A binder for this site has to cover exposed methionine and aromatic side chains on a set of strands while satisfying the carboxylates, serine hydroxyls and backbone groups of the neighbouring loops. The site belongs to a DUF2442 domain-containing protein from Bacteroidales, and the binder is an antibody Fv. Every structure and every verdict on binding here is computed, and none is measured.

Target sequence: MCKYKDIDLGIKKLDFNVKRGAMAVFLTDGREVIVPVSMFPDIKKLSKAQREDYMIMDDQYFSFESLSRIYSIKDVLRC

Starting Fv: VH: EVTLKESGPALVKPTQTLTLTCTFSGFEPSTDKPFFGWIRQPPGKALEWLANINSNDEELYNPSLKNRLTISKDTSKNQVVLTMTNMDPVDTATYYCARLLFFILVVWGQGTMVTVSS VL: DIQMTQSPSSLSASVGDRVTITCLASEDIGLELAWYQQKPGKAPKLLIYAVPLLQSGVPSRFSGSGSGTDYTLTISSLQPEDFATYYCQQSYNGTMTFGGGTKVEIK

Backbone model:
Amino acid sequence: MCKYKDIDLGIKKLDFNVKRGAMAVFLTDGREVIVPVSMFPDIKKLSKAQREDYMIMDDQYFSFESLSRIYSIKDVLRC
Amino acid sequence: EVTLKESGPALVKPTQTLTLTCTFSGFEPSTDKPFFGWIRQPPGKALEWLANINSNDEELYNPSLKNRLTISKDTSKNQVVLTMTNMDPVDTATYYCARLLFFILVVWGQGTMVTVSS
Amino acid sequence: DIQMTQSPSSLSASVGDRVTITCLASEDIGLELAWYQQKPGKAPKLLIYAVPLLQSGVPSRFSGSGSGTDYTLTISSLQPEDFATYYCQQSYNGTMTFGGGTKVEIK
């Protein structure tokens, strides 16, 4: 479990256009976490269009139609 | 609500090519992604995944059957088509069409039984 | 190919029993694990996805857990409508593999 005050913290959306080589993760508490795409090699291999074709489930998980992987908020925060 | 119905021949002779059509309805193109797959189940046996086709027409096949399978989609006709060549009696099964989300089979058709015999 | 070993292949239980079904993956599949229920003559129905997440309309007596290679479906208090065959399914690495199934029968 991450050391966060609110266990209900979730993912609102992703943005790949914030900064070259980066993925911005918008949290449900209004914060923005910016991580290098290289942190996720399989996401890095996706085209621009494929990256935008994502879905968020239960405010905790995300996946891409072209990539059979499910990522969680914990993967982003490295807990 | 998306629903799916499989259609095709109930009987196929060995060596023939099977063509199955899945017709979907209740599909809202502005919000629903057209991501579909095929699964089969021999009588009394486990489920076996065959193929998927996603919203961008990217195709994915079970590696053990790849040379025998073709999946295609025509969203203007609300159809997904599976073709399987060189049918054999061991291919006797119920064939299911399904809709996917996150590579999860969220909606299944009722299935269609295909018997392969002389 | 990722192999899914499901156990037991069958079990007998009474209404009200706690039932546990196990799937073992041949390699780490992370969150790529779903569970399906199939009644005789019917298509499978999704129960659980992404390891613990219940599909809409699935009773809370069903729960999923696990990580790495070991995954478990639990039915906390078996009901008459739960006598069915259950399948796990992995989707790691772009291929989809089902377990061999577990038939849950009336004792």
């Amino acid at each position: 479990m991450c050391k966060y005050k609110d266990i209900d913290l979730g993912i609102k959306k992703l943005d790949f256009n914030v900064k070259r080589g980066a993925m911005a993760v918008f949290l449900t508490d209004g914060r923005e976490v910016i991580v290098p795409v290289s942190m996720f090699p399989d996401i890095k291999k996706l085209s621009k269009a494929q990256r935008e074709d994502y879905m968020i489930m239960d405010d905790q998980y995300f996946s891409f139609e072209s990539l059979s992987r499910i990522y969680s908020i914990k993967d982003v925060l490295r807990c | 609500e998306v629903t799916l119905k499989e259609s095709g021949p109930a009987l196929v002779k060995p060596t023939q090519t099977l063509t199955l059509t899945c017709t979907f309805s209740g599909f809202e193109p502005s919000t629903d992604k057209p991501f579909f797959g095929w699964i089969r189940q021999p009588p009394g046996k486990a489920l076996e995944w065959l193929a998927n086709i996603n919203s961008n027409d990217e195709e994915l096949y079970n590696p053990s059957l790849k040379n025998r399978l073709t999946i295609s989609k025509d969203t203007s006709k609300n159809q997904v088509v599976l073709t399987m060549t060189n049918m054999d009696p061991v291919d006797t099964a119920t064939y299911y069409c399904a809709r996917l989300l996150f590579f999860i089979l969220v909606v299944w058709g009722q299935g269609t039984m295909v018997t392969v015999s002389s | 190919d990722i192999q899914m070993t499901q156990s037991p292949s069958s079990l007998s239980a009474s209404v009200g029993d706690r039932v546990t079904i196990t799937c073992l993956a041949s390699e780490d599949i992370g969150l790529e694990l779903a569970w399906y229920q199939q009644k005789p003559g019917k298509a499978p129905k999704l129960l659980i996805y992404a390891v613990p997440l219940l599909q809409s309309g699935v009773p809370s007596r069903f729960s999923g857990s696990g990580s790495g290679t070991d995954y478990t479906l639990t039915i906390s208090s078996l009901q008459p409508e739960d006598f069915a065959t259950y399948y796990c399914q992995q989707s790691y690495n772009g291929t989809m593999t089902f377990g061999g199934g577990t038939k849950v029968e009336i004792k």

Numbering runs sequentially along each chain, without an antibody scheme. In the starting model, the first two heavy-chain CDRs face target Asp53 and Glu65, and CDR-H3 reaches from target Met55 to Ser68. The light chain covers target Met57, Tyr61 and the stretch from Ser68 to Ile70. Each round mutates the parent sequence, meaning the best design so far, and is judged against it.

Round 1 pairs heavy-chain leucine 105 to methionine with light-chain glutamate 32 to glutamine, and predicted binding is essentially unchanged. Neither residue at heavy-chain 105 touches the target consistently. The glutamine keeps the hydrogen bond to the target Ile70 backbone and adds one to that of Ser68. Elsewhere, the heavy chain gains packing while light-chain Leu31 and Ser91 lose contacts. The parent sequence stays.

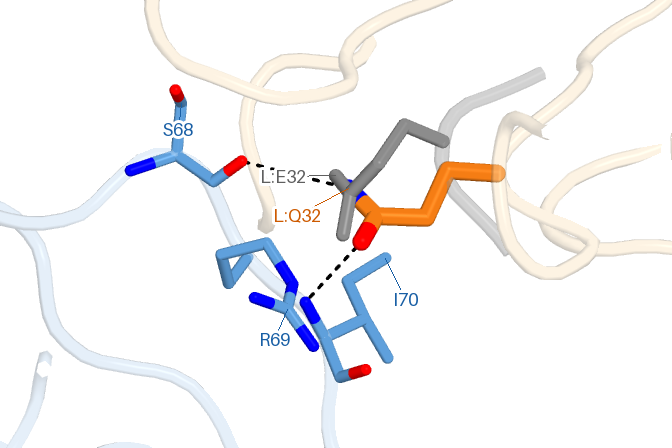
Light-chain glutamate 32 to glutamine, with the old side chain gray, the new one orange, and target Ser68, Arg69 and Ile70 blue. Each close-up shows one of several predicted models, with close polar atoms joined by dashes; only those that persist from model to model count as bonds in the text.

Round 2 combines heavy-chain leucine 101 to asparagine with light-chain leucine 31 to isoleucine, and the pair ranks worse. The first position still lies against target Met55, and the second against target Tyr61 and Ile70, so the contacts offer no clear explanation. A polar amide may suit methionine poorly, or the branched isoleucine may fit less well, but the effects cannot be separated.

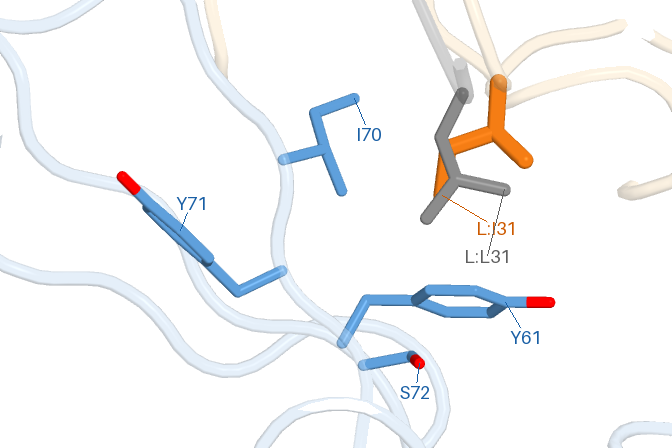
Light-chain leucine 31 to isoleucine, beside target Tyr61, Ile70, Tyr71 and Ser72.

In round 3, light-chain leucine 31 to glycine is predicted to diminish binding. Leucine rests on target Tyr61 and Ile70, whereas the glycine variant cannot be placed reliably. Removing the side chain probably gives up hydrophobic cover and may loosen the loop.

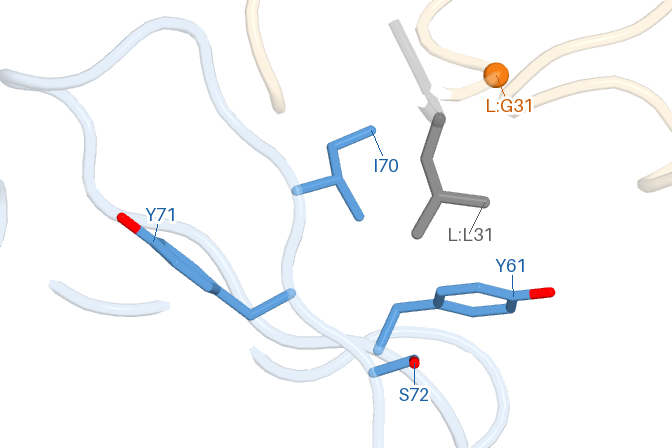
Light-chain leucine 31 to glycine, beside target Tyr61, Ile70, Tyr71 and Ser72.

Round 4 takes heavy-chain phenylalanine 103 to tryptophan, and the predicted effect is positive. Both rings lie against target Glu65, Leu67 and Ser68, but tryptophan adds hydrogen bonding to the target backbone at Phe64, Glu65 and Leu67. An indole offers an NH donor that phenylalanine lacks, which plausibly suits a loop with accessible carbonyls. This variant becomes the parent sequence.

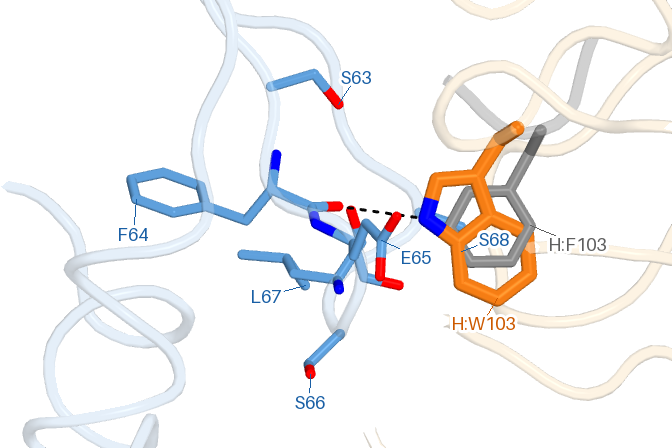
Heavy-chain phenylalanine 103 to tryptophan, with target Ser63 through Ser68.

With heavy-chain lysine 33 to valine, the round 5 variant is expected to be a much weaker binder. Lysine forms a salt bridge with target Asp53, and with valine the model finds no dependable arrangement. Valine has neither the charge nor the reach, suggesting that this ion pair helps anchor the heavy chain.

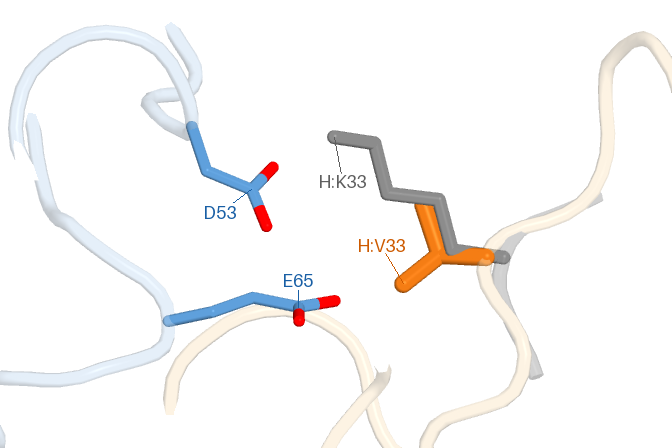
Heavy-chain lysine 33 to valine, laid onto the earlier design's pose, with target Asp53 and Glu65.

Round 6, heavy-chain serine 55 to tyrosine, ranks far worse. Serine hydrogen-bonds to target Glu65 through both its backbone and its hydroxyl. The tyrosine complex is too uncertain to read, but a large ring probably cannot fit where a small residue holds the carboxylate so close.

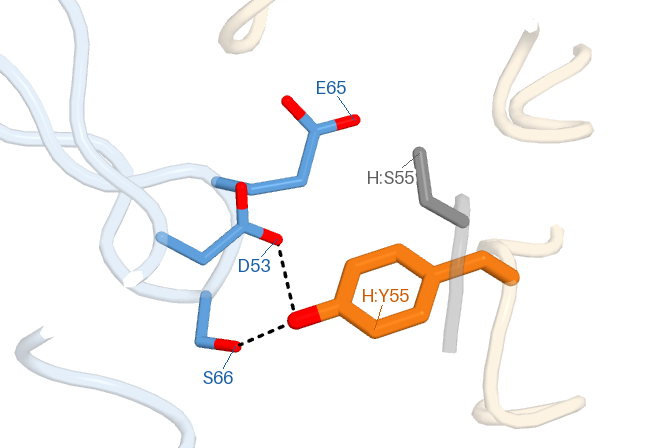
Heavy-chain serine 55 to tyrosine, near target Asp53, Glu65 and Ser66.

In round 7, heavy-chain asparagine 56 to tyrosine is predicted to boost binding. In the parent sequence, asparagine only grazes target Asp53 and Glu65. Tyrosine spreads across both, reaches target Gln50 and hydrogen-bonds to Asp53. The longer side chain seems to fill a gap while keeping a polar tip suited to these surroundings. The mutation is carried forward.

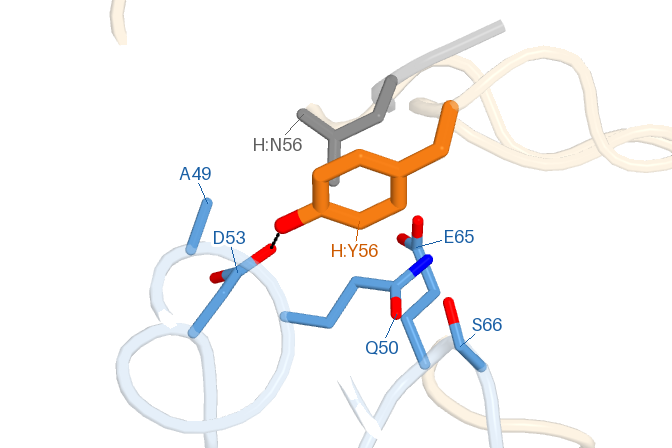
Heavy-chain asparagine 56 to tyrosine, among target Ala49, Gln50, Asp53, Glu65 and Ser66.

Round 8 changes heavy-chain tryptophan 103 to arginine, with a strongly negative predicted effect. Arginine still hydrogen-bonds to the target backbone at Phe64 and Leu67, and reaches target Ser63, but the packing against Glu65, Leu67 and Ser68 disappears. Heavy-chain Leu101 and Phe102 and light-chain Leu31 also lose contacts. Donors alone appear insufficient here without the broad aromatic face.

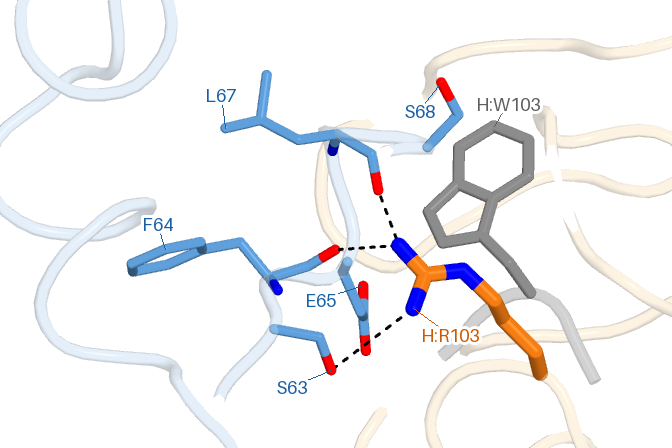
Heavy-chain tryptophan 103 to arginine, with target Ser63, Phe64, Glu65, Leu67 and Ser68.

Light-chain serine 91 to aspartate, in round 9, leaves the ranking about the same. Either residue bonds to target Ser68 through its own backbone, which may explain why the side chain matters little. Heavy-chain Phe102 picks up a contact with target Asp53, but the parent sequence stands.

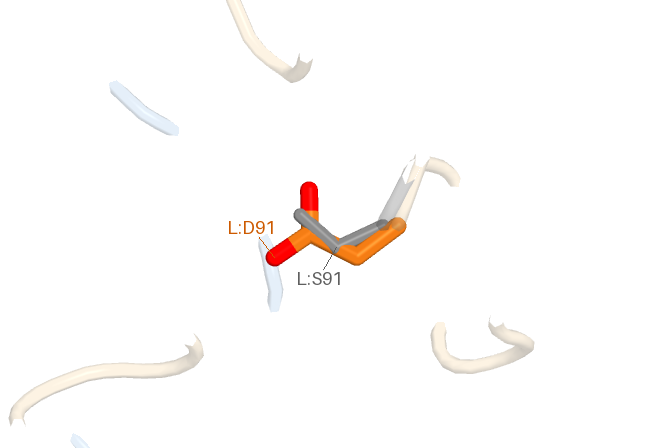
Light-chain serine 91 to aspartate, with no target residue close enough to be drawn.

Round 10 tries heavy-chain phenylalanine 102 to tyrosine, and the predicted effect is neutral. The ring keeps its place among target Tyr54, Met55, Ser63, Phe64 and Glu65, and gains a hydrogen bond to target Asp53. That bond may only repay the cost of stripping water from the hydroxyl. Phenylalanine is retained.

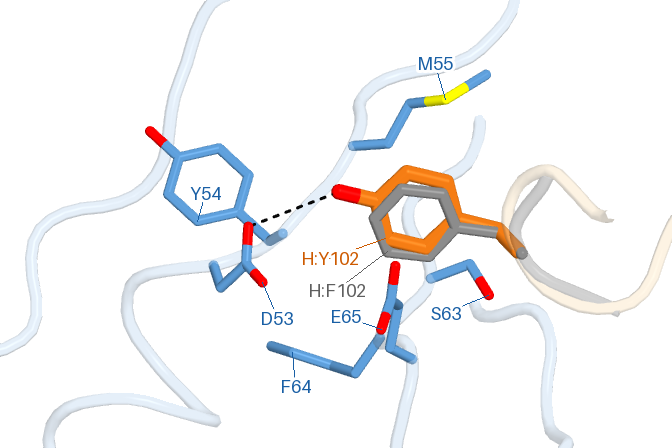
Heavy-chain phenylalanine 102 to tyrosine, with target Asp53 to Met55 and Ser63 to Glu65.

In round 11, light-chain tyrosine 49 to phenylalanine ranks level with the parent sequence and is not kept. This framework position leans on target Met57 with either ring. The contact apparently depends on aromatic surface against methionine, with little contribution from the hydroxyl.

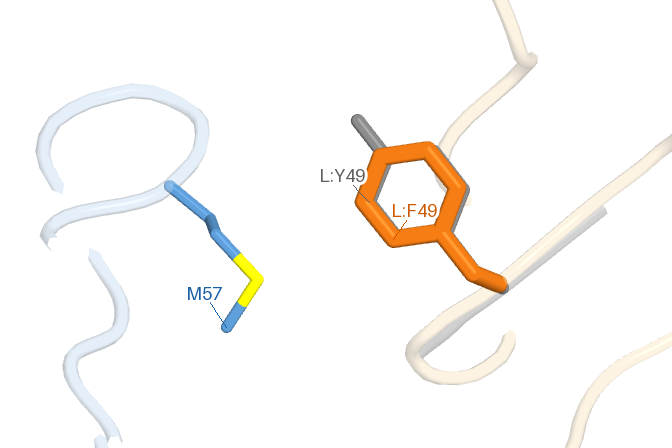
Light-chain tyrosine 49 to phenylalanine, beside target Met57.

Round 12 makes two heavy-chain mutations, tyrosine 56 to phenylalanine and phenylalanine 102 to histidine, and expected binding is about the same. Heavy-chain Phe56 touches target Ala49, Gln50 and Asp53, but gives up the hydrogen bond to Asp53 and the contact with Glu65. The histidine covers less of the target, just Met55 and Ser63, while gaining a hydrogen bond to Ser63. Both mutations could be neutral, or they could cancel, and the pair is set aside.

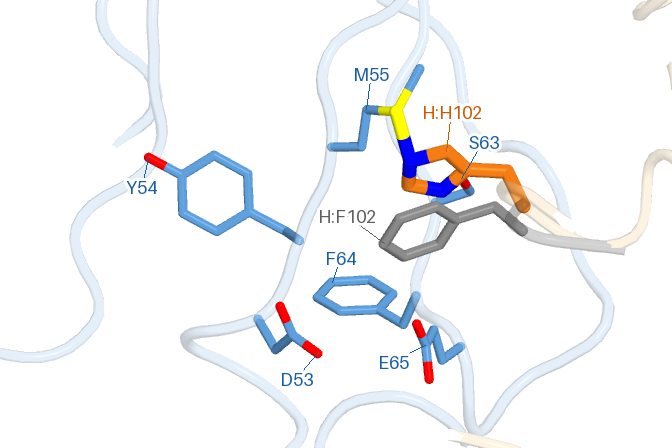
Heavy-chain phenylalanine 102 to histidine, with target Asp53 to Met55 and Ser63 to Glu65.

Round 13 joins heavy-chain phenylalanine 102 to histidine with light-chain proline 52 to aspartate, and the result is expected to be a stronger binder. Here histidine keeps all of phenylalanine's packing partners and hydrogen-bonds to target Ser63. Where proline merely brushes target Tyr61, aspartate hydrogen-bonds to it and forms a salt bridge with target Lys5.

Nearby, light-chain Ala50 and Leu53 gain contacts with target Tyr61 and Met57, respectively. A backbone bond to target Ser68 passes from light-chain Asn93 to Tyr92, and heavy-chain Trp103 loses its bond to target Phe64. Better polar pairing is a reasonable reading, but neither mutation is tested alone, so the credit belongs to the pair. Both enter the parent sequence.

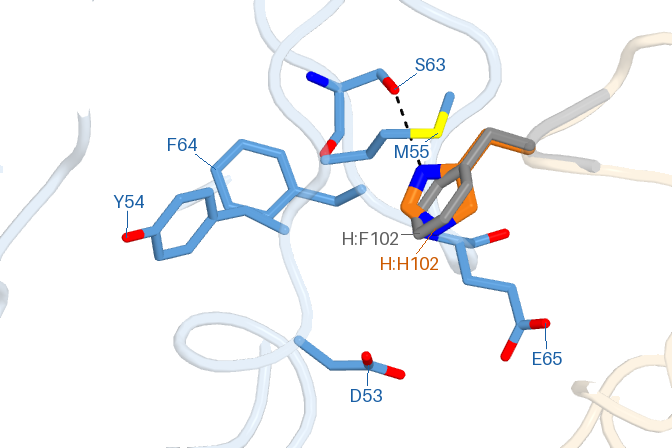
Heavy-chain phenylalanine 102 to histidine, among target Asp53, Tyr54, Met55, Ser63, Phe64 and Glu65.

In round 14, heavy-chain tyrosine 56 to lysine together with light-chain glutamate 32 to tyrosine is predicted to diminish binding sharply. The original tyrosine covers target Gln50, Asp53 and Glu65, while the glutamate pairs with target Arg69 and bonds to the Ile70 backbone. The variant yields no trustworthy complex, and disruption of either patch could be responsible.

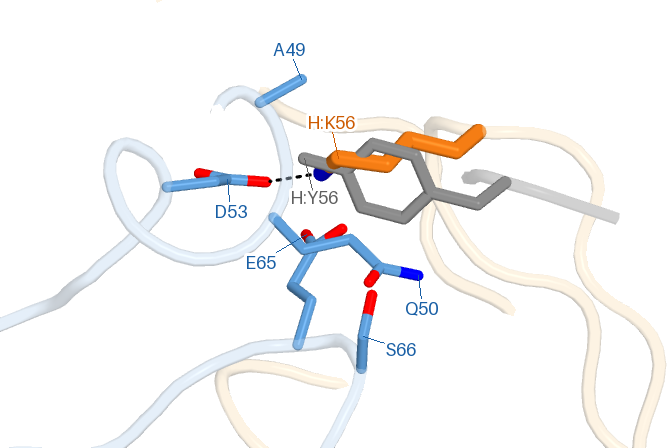
Heavy-chain tyrosine 56 to lysine, near target Ala49, Gln50, Asp53, Glu65 and Ser66.

Round 15 changes light-chain tyrosine 92 to histidine, which ranks better. Tyrosine lies against target Arg69 and makes a backbone hydrogen bond to target Ser68, whereas histidine scarcely reaches Ser68. The salt bridge from light-chain Glu32 to target Arg69 also goes. These losses do not explain the improvement, but the histidine is carried forward.

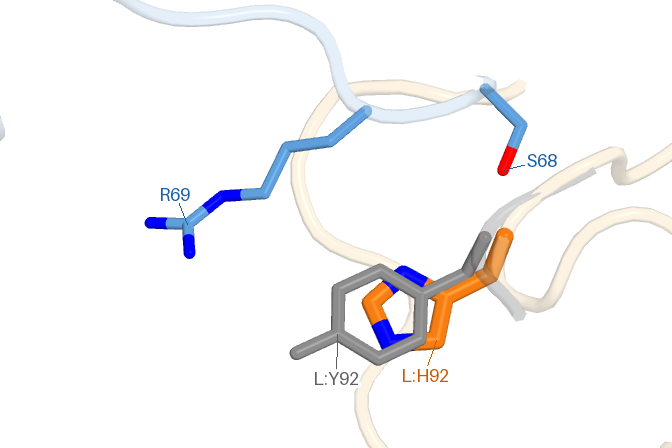
Light-chain tyrosine 92 to histidine, beside target Ser68 and Arg69.

For round 16, heavy-chain serine 55 to proline accompanies light-chain leucine 53 to tyrosine, and the predicted effect is strongly negative. No reliable placement emerges. Proline lacks both the backbone NH and the hydroxyl with which serine can hold target Glu65, and tyrosine may crowd leucine's place against target Met57, Asp58 and Tyr61. The first idea agrees with round 6, though either mutation could contribute.

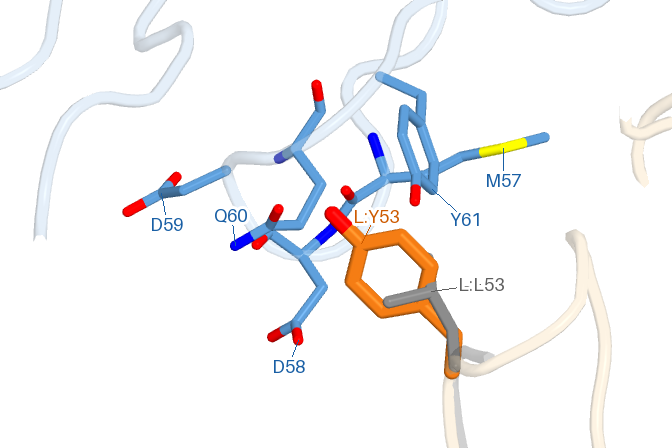
Light-chain leucine 53 to tyrosine, laid onto the earlier design's pose, with target Met57 through Tyr61.

Light-chain glycine 94 to asparagine, in round 17, makes no appreciable difference to predicted binding. Asparagine preserves the backbone bond to target Ser68 and adds bonds to that serine's side chain and backbone, while heavy-chain Trp103 loses its bond to target Leu67. The gains and the loss may offset each other, and glycine stays.

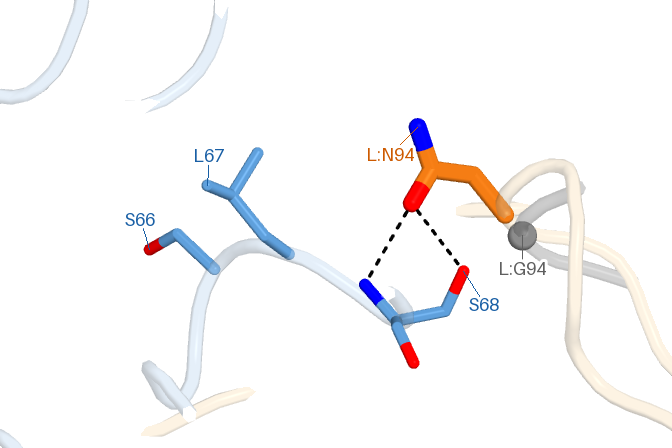
Light-chain glycine 94 to asparagine, with target Ser66, Leu67 and Ser68.

Round 18 takes heavy-chain isoleucine 104 to methionine and ranks about even with the parent sequence. Isoleucine skims target Met57, and methionine makes similarly faint contact with target Met55 and Met57, so this position seems peripheral. Heavy-chain His102 loses its bond to the target Ser63 backbone. The mutation is not adopted.

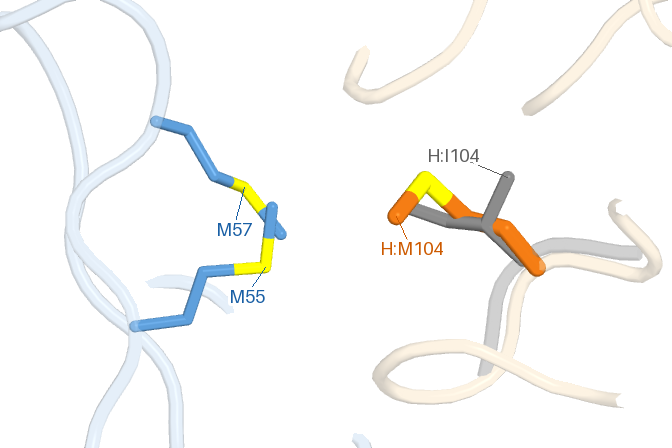
Heavy-chain isoleucine 104 to methionine, near target Met55 and Met57.

The best design overall is the one from round 15. It differs from the start by heavy-chain Tyr56, His102 and Trp103 and light-chain Asp52 and His92. It ranks far better than the starting Fv, and its interface is predicted with confidence.

Final Fv: VH: EVTLKESGPALVKPTQTLTLTCTFSGFEPSTDKPFFGWIRQPPGKALEWLANINSYDEELYNPSLKNRLTISKDTSKNQVVLTMTNMDPVDTATYYCARLLHWILVVWGQGTMVTVSS VL: DIQMTQSPSSLSASVGDRVTITCLASEDIGLELAWYQQKPGKAPKLLIYAVDLLQSGVPSRFSGSGSGTDYTLTISSLQPEDFATYYCQQSHNGTMTFGGGTKVEIK

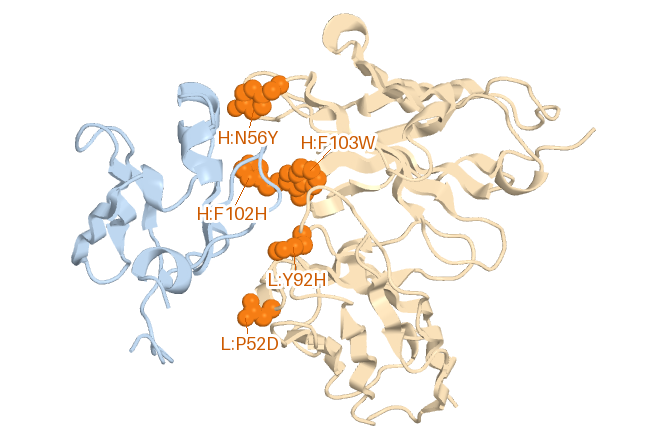
The whole final complex, with the target pale blue, the binder pale orange and the side chains that differ from the start as orange spheres.

The predictions favor a binder that surrounds target Asp53 and the segment from Ser63 to Ser68 with rings that both pack and hydrogen-bond. On the heavy chain, that means tryptophan at 103 against the target's loop backbone and tyrosine at 56 reaching Asp53. Heavy-chain 102 accepts several rings, with histidine favored in company with light-chain Asp52, which bonds to target Tyr61. The target's carboxylates appear to need a long cationic side chain at heavy-chain 33 for Asp53 and a small donor at heavy-chain 55 for Glu65.

On the light chain, the models favor keeping leucine at 31 and 53 over target Tyr61, an aromatic ring at 49 against target Met57, and a polar side chain at 32 for the target Ile70 backbone. Histidine is preferred to tyrosine at light-chain 92, for reasons that remain unclear. The changes to avoid are removing the charge at heavy-chain 33, putting bulk or probably proline at heavy-chain 55, trading the ring at heavy-chain 103 for a flexible cation, and stripping the side chain from light-chain 31. An extra hydrogen bond alone is often not enough to improve predicted binding, and it seems most useful when the packing around it is preserved.